The target is an ADP ribosyltransferase domain-containing protein from Desulfosporosinus, or possibly one domain of it: MEFLKSLKNNSSFRTFECRDAIRQWCDHYYSAWEQQLTSEEVKNIKLYTSCSFKYNEHFRHCKYPRFENKTQHIDSALNKASTPEDVIAFRWIDLEGLQGLGSTSTLYDGKKLLEKGFSSTTLFFNGNREYSADVLFILKVPKNFNGACLKNISNIRSEDELLLKRNSIYTVERTIYSTDAHAILLCNVQ

The starting design is a 64-residue minibinder: MEVKVTKDGITTNKGIKIEKLNFKQLFEFGDKLYEYFGPDKKDKANKIFWKTAKKFKKIVAESQ

This is the structural model for those sequences.
């Protein structure tokens, strides 16, 4: 994607060329954070990565109120995490997920979308559309944002995930309609 | 409001027309719905928009 090459060359936001670079980055910057986690924090992050759909339904629709205690442990873990530099993260969602972020109409520059749940993002972009996805978020995550690499904690083998705190606000910087099959939204995160 | 979604676009019985069917035009249709209904009927516009988006997704899937 030529837009990503331009973004890399014209901004402070880091991108990764391969998964090995991501793993080295995560090991370097998140080992101290990982050592600070309690057993309950680790347990609940692992649980989230195994059934994130249920957590996100709860945050958007109050569907599973018994998750509040478990959520507090994940909140505690992420409140201790900090992104070490400006980084680009990618998130595929479907139109139902976009509706859950409160989108109603045109995603104009400056529109704010509230993710009440955690943002499960990937640091790796290979150009492939994720299963059932309609929208790609390209997220400009600033330095010192509450987010953590889950490489050494997640139950999922493909460990490129950067998990962002609940109640992140995505501010649309630019809407890119590069194909008829999906929309691409460049957003600042706060 | 009655909304027809085809590969050629979106039409309504209230004069809203979109001549192509892609993601840009889907969200342009949303803007026209909110303009038509106004801020007091935002929920009606939102329901129609997401019903239309679901039909749009089906047509896009059938075109592949």
């Amino acid at each position: 994607m030529e837009f990503l090459k331009s973004l890399k060359n014209n901004s402070s936001f880091r991108t990764f060329e391969c998964r090995d670079a991501i793993r080295q980055w995560c090991d370097h910057y998140y080992s101290a954070w990982e050592q600070q986690l309690t057993s309950e924090e680790v347990k609940n992050i692992k649980l989230y990565t195994s059934c994130s759909f249920k957590y996100n339904e709860h945050f958007r629709h109050c569907k599973y109120p018994r998750f509040e205690n478990k959520t507090q442990h994940i909140d505690s873990a992420l409140n201790k995490a900090s992104t070490p530099e400006d980084v680009i993260a990618f998130r595929w969602i479907d139109l139902e997920g976009l509706q859950g972020l409160g989108s109603t109409s045109t995603l104009y520059d400056g529109k704010k979308l509230l993710e009440k749940g955690f943002s499960s993002t990937t640091l790796f972009f290979n150009g492939n559309r994720e299963y059932s996805a309609d929208v790609l978020f390209i997220l400009k995550v600033p330095k010192n944002f509450n987010g953590a690499c889950l490489k050494n904690i997640s139950n999922i083998r493909s460990e490129d995930e950067l998990l962002l705190k609940r109640n992140s606000i995505y501010t649309v910087e630019r809407t890119i309609y590069s194909t008829d099959a999906h929309a691409i939204l460049l957003c600042n995160v706060q | 409001m009655e909304v027809k979604v085809t590969k050629d676009g979106i039409t309504t019985n209230k004069g809203i027309k979109i001549e192509k069917l892609n993601f840009k035009q889907l969200f342009e249709f949303g803007d026209k719905l909110y303009e038509y209904f106004g801020p007091d009927k935002k929920d009606k516009a939102n329901k129609i928009f997401w019903k239309t988006a679901k039909k749009f997704k089906k047509i896009v899937a059938e075109s592949q």

The target site includes helical residues L95, L98 and Q99, a loop around S105 and T106, and a strand-and-loop patch with D134, Y177 and D180 to A183. The binder presents F23, F27 and Y34 from its first helix, and W50 and K57 from its second. Below, residues numbered above 64 are the target's and the rest are the binder's. Every structure here, and every gain, loss or tie, is a computational estimate rather than a measurement.

## Position 50

Could W50L weaken the interaction with the target? Unlikely; predicted binding stays similar. In the second helix, W50 lies against the target's L95, L98 and Q99, while the smaller leucine meets L95 and E96. New contacts from D31 to S105 and N46 to Q99 may offset the lost ring. The starting design remains the current lead.

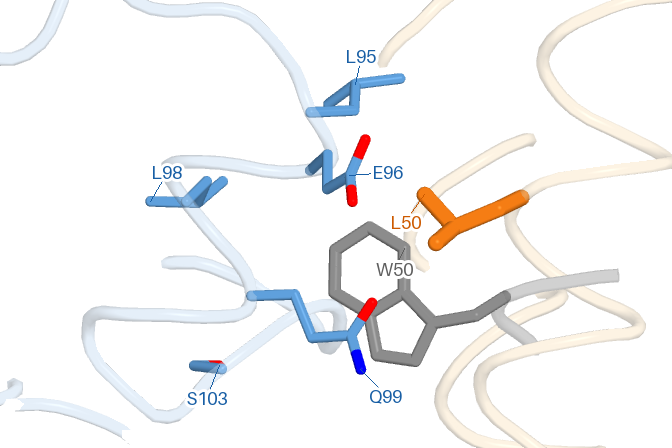
W50L beside target L95, E96, L98, Q99 and S103, with the old side chain gray, the new one orange and target residues blue. Here and below, any dashes link polar atoms that lie close in one sampled model; some don't hold up in repeat predictions, and the text doesn't count them.

## Positions 24, 49 and 60

Could K24V, F49E and V60Y boost binding? No, they are predicted to reduce it, and are dropped. Beforehand, K24 rests on the target's Y177, F49 grazes T104, and V60 makes no lasting contact. The variant has no reliable pose, and no single mutation can be blamed.

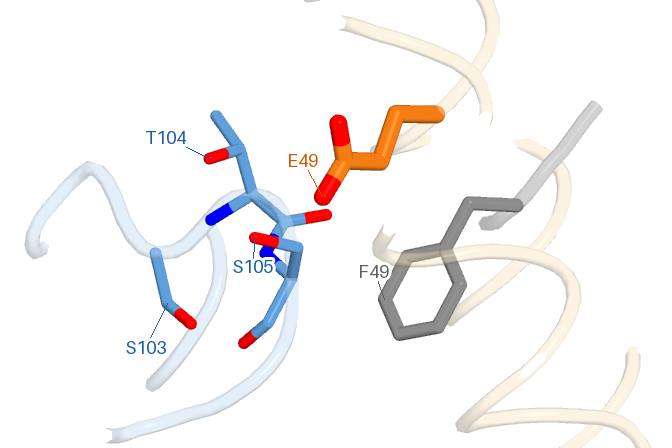
F49E near target S103, T104 and S105, with the variant laid onto the earlier pose.

## Positions 19 and 39

Do E19K and P39K damage the interface? No, predicted binding holds. Both loop positions lack steady target contact before and after, which may be why the added positive charge matters little. Neither mutation is kept.

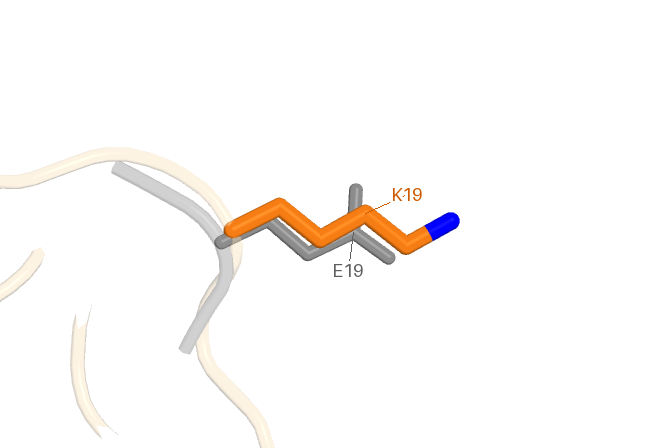
E19K, with no target residue close enough to draw.

## Positions 28 and 60

What do E28R and V60A do to predicted binding? Little. Neither original helix residue touches the target consistently, but the variant's pose is uncertain, so the tie is weak evidence. The current lead stands.

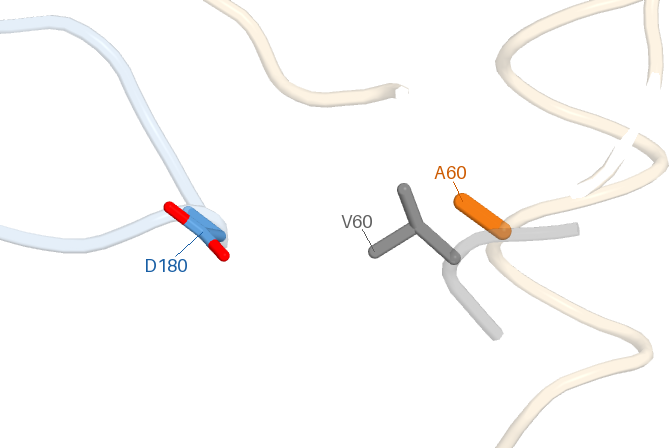
V60A near target D180.

## Position 53

Could A53I weaken the interaction? Yes, the model suggests it does. A53, in the second helix, only brushes the target's L95. Branched isoleucine may be too bulky for that space, though there is no dependable pose to confirm it. Alanine stays.

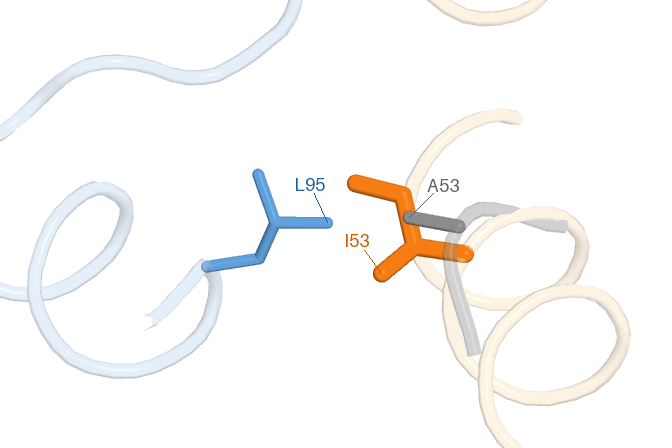
A53I beside target L95.

## Positions 23 and 34

Could F23L and Y34F boost binding? Yes, a gain is predicted, and this variant becomes the current lead. L23 retains the target's L95, H182 and A183 but gives up D134, Y177 and A181. F34, lacking tyrosine's hydroxyl, adds T106 to its S105 contact, and F56 now reaches L95. Better nonpolar packing may explain the gain, but the two mutations share the credit.

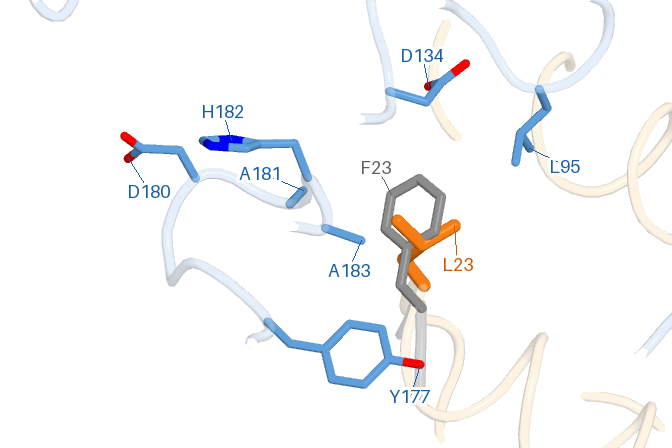
F23L among target L95, D134, Y177 and D180 to A183.

## Positions 26, 46 and 56

Do L26V, N46L and F56I damage the interface? Yes, predicted binding suffers badly, and all are discarded. In the current lead, L26 skims the target's L95, F56 packs against it, and N46 touches T104 and hydrogen-bonds to the S105 backbone. Leucine cannot make that bond, and the other mutations shrink side chains near L95. Any of these could matter, and no trustworthy pose emerges.

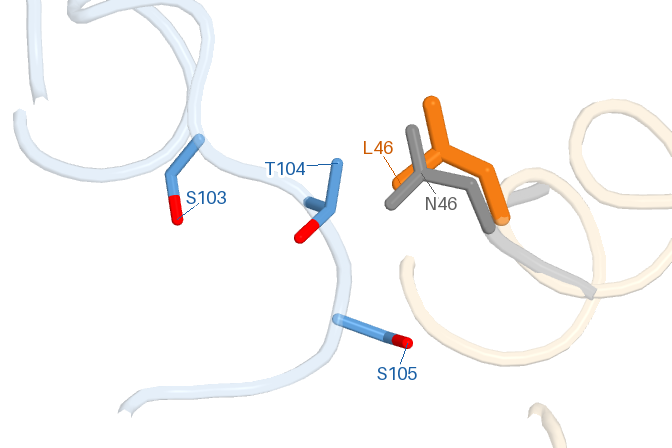
N46L near target S103, T104 and S105, with the variant laid onto the earlier pose.

## Position 39

What does P39E do to predicted binding? Improvement. The mutation joins the current lead. Neither proline nor glutamate at this loop position holds on to the target, so contacts do not explain the gain.

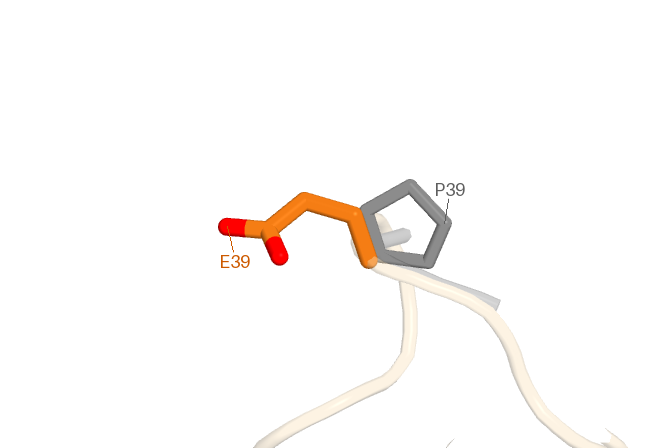
P39E, with no target residue close enough to draw.

## Position 23

Could L23I weaken the interaction? Unlikely; it is predicted to strengthen it, and is carried forward. Isoleucine keeps the target's L95, H182 and A183, recovers D134, Y177 and A181, and gains a backbone-to-backbone hydrogen bond with D180. The two side chains are isomers, so branching nearer the backbone seems to fit this pocket better.

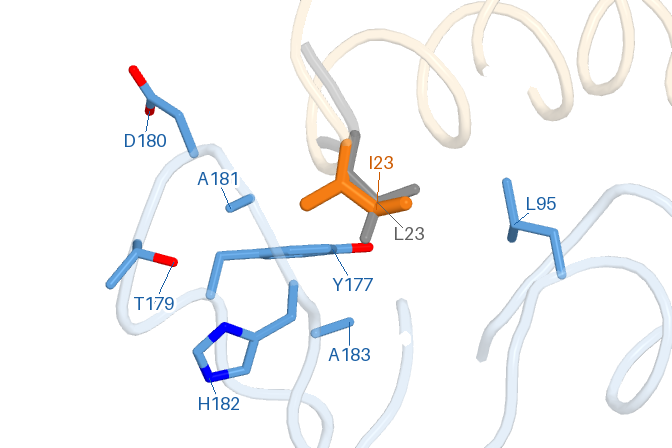
L23I among target L95, Y177 and T179 to A183.

## Position 24

Could K24I boost binding? No, a reduction is predicted. Lysine lies against the target's Y177. Isoleucine touches S178 and T179 as well, but neighboring I23 loses its own contact with Y177. A rigid, branched side chain here may disturb that packing, so K24 stays.

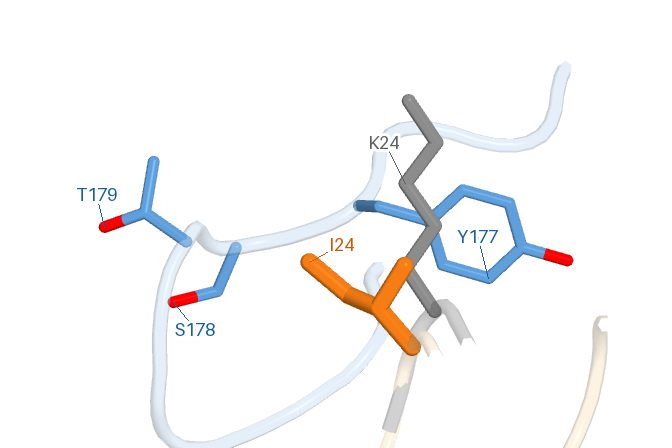
K24I beside target Y177, S178 and T179.

## Positions 13 and 53

Do N13D and A53I damage the interface? Yes, predicted binding falls sharply, and the current lead is unchanged. N13 sits in a loop without steady target contact, and A53 barely reaches the target's L95. No reliable pose results. The earlier A53I variant makes crowding at 53 a suspect, though N13D may contribute.

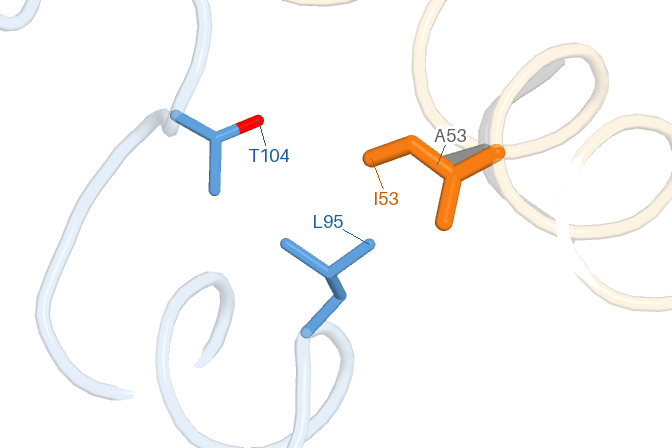
A53I near target L95 and T104.

## Position 49

What does F49H do to predicted binding? Decline. The drop is large, and F49 stays. Both rings touch the target's S105, but with histidine, I23 loses L95, W50 loses S103, and N46 loses its hydrogen bond to the S105 backbone. The smaller, more polar ring may support the surrounding interface less well.

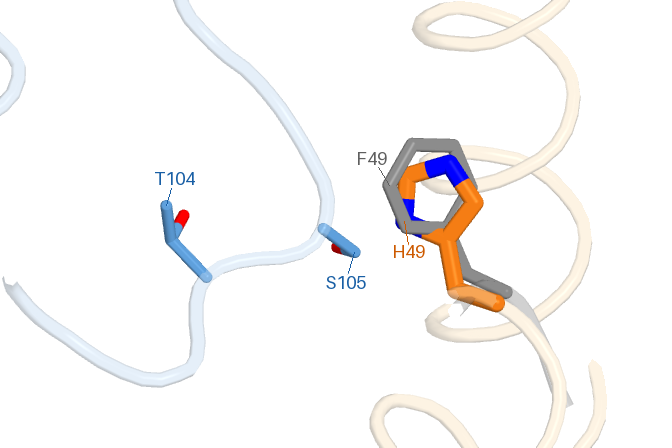
F49H beside target T104 and S105.

## Position 23 again

Could I23Y weaken the interaction? Yes, greatly in the model, so I23 stays. Tyrosine hydrogen-bonds to the target's R129 and D134, but loses L95, A183 and the backbone bond with D180. F27 and K57 also come off L95, and N46 loses a hydrogen bond to S105. The new polar bonds apparently cannot repay the lost hydrophobic packing.

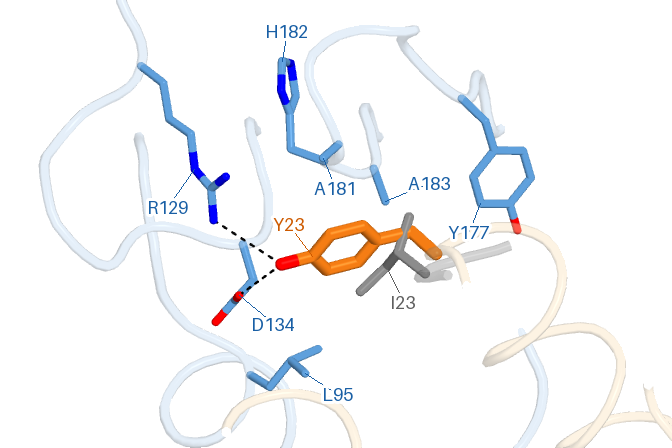
I23Y among target L95, R129, D134, Y177 and A181 to A183.

## Positions 13, 50 and 53

Could N13D, W50L and A53I boost binding? Yes, a large gain is predicted, and all three enter the current lead. L50 gives up tryptophan's contacts with the target's L95, L98 and S103, including a hydrogen bond to the S103 backbone, and sits on E96 and Q99. I53 now packs against L95 and E96, while D13 has no steady target contact.

The pose shifts too. I23 trades Y177 for packing on D180, F27 trades L107 for packing and a backbone hydrogen bond at T106, and N46 leaves T104.

Only W50L separates this variant from the N13D and A53I pair, yet alone it was neutral in the starting design. The likely reading is that removing tryptophan makes room for I53 to take over at L95. The part played by N13D is unresolved.

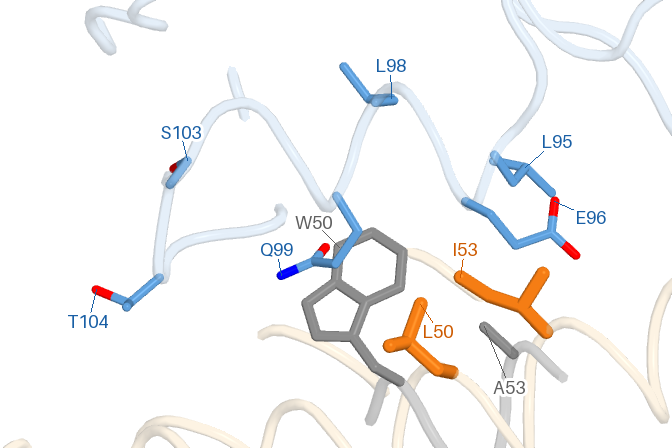
W50L and A53I beside target L95, E96, L98, Q99, S103 and T104.

## Positions 23, 46 and 57

Do I23A, N46Q and K57L damage the interface? Yes, predicted binding suffers heavily, and none is kept. Alanine removes most of the side chain that meets the target's L95 and D180 to H182. Glutamine lengthens a residue that hydrogen-bonds to Q99, and leucine cannot form K57's salt bridges with E96 and D134. The pose is uncertain, and the three effects cannot be separated.

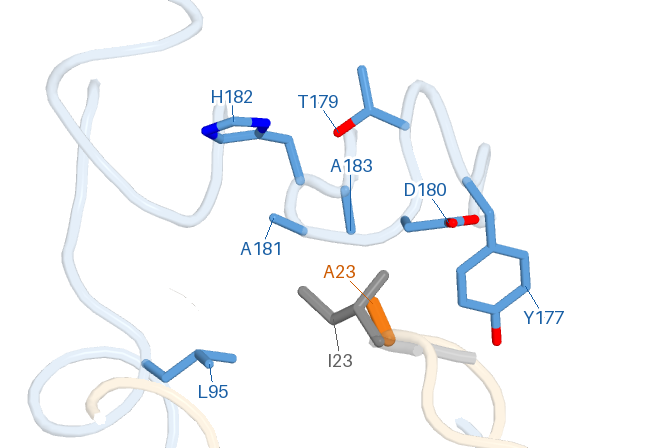
I23A near target L95, Y177 and T179 to A183, with the variant laid onto the earlier pose.

## The overall best

The best design carries N13D, F23I, Y34F, P39E, W50L and A53I. It has a confidently modelled interface and is predicted to bind far better than the start: MEVKVTKDGITTDKGIKIEKLNIKQLFEFGDKLFEYFGEDKKDKANKIFLKTIKKFKKIVAESQ

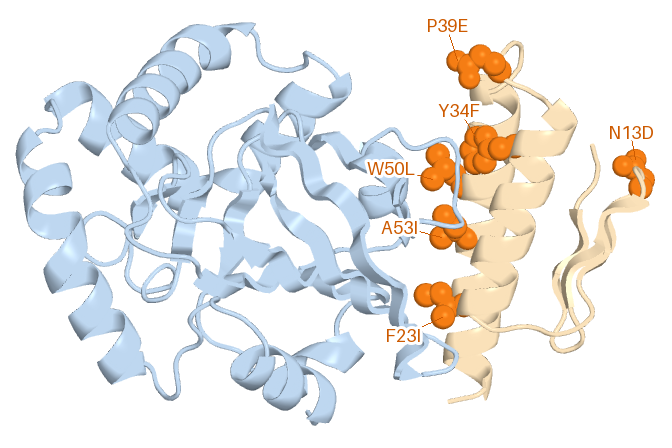
The final complex, with the target pale blue, the binder pale orange and side chains that differ from the start as orange spheres.

## What does this target want from a binder?

The predictions favor hydrophobic cover around the target's L95, supplied by the binder's I23, F27, I53 and F56. Isoleucine suits position 23, where it packs on D180 to H182 and bonds to the D180 backbone. Isoleucine at 53 is favored only alongside the smaller leucine at 50.

The best model also places phenylalanines at 34 and 49 against the target's Q99 and T106, and K24 against Y177. Its polar links run from D31 to S105, N46 to Q99, and K57 to E96 and D134, though none is tested alone. Glutamate at 39 is favored for reasons the contacts leave open.

The predictions disfavor tyrosine at 23, isoleucine at 24, histidine at 49, and I53 beside W50. Here, neighboring side chains are best judged together.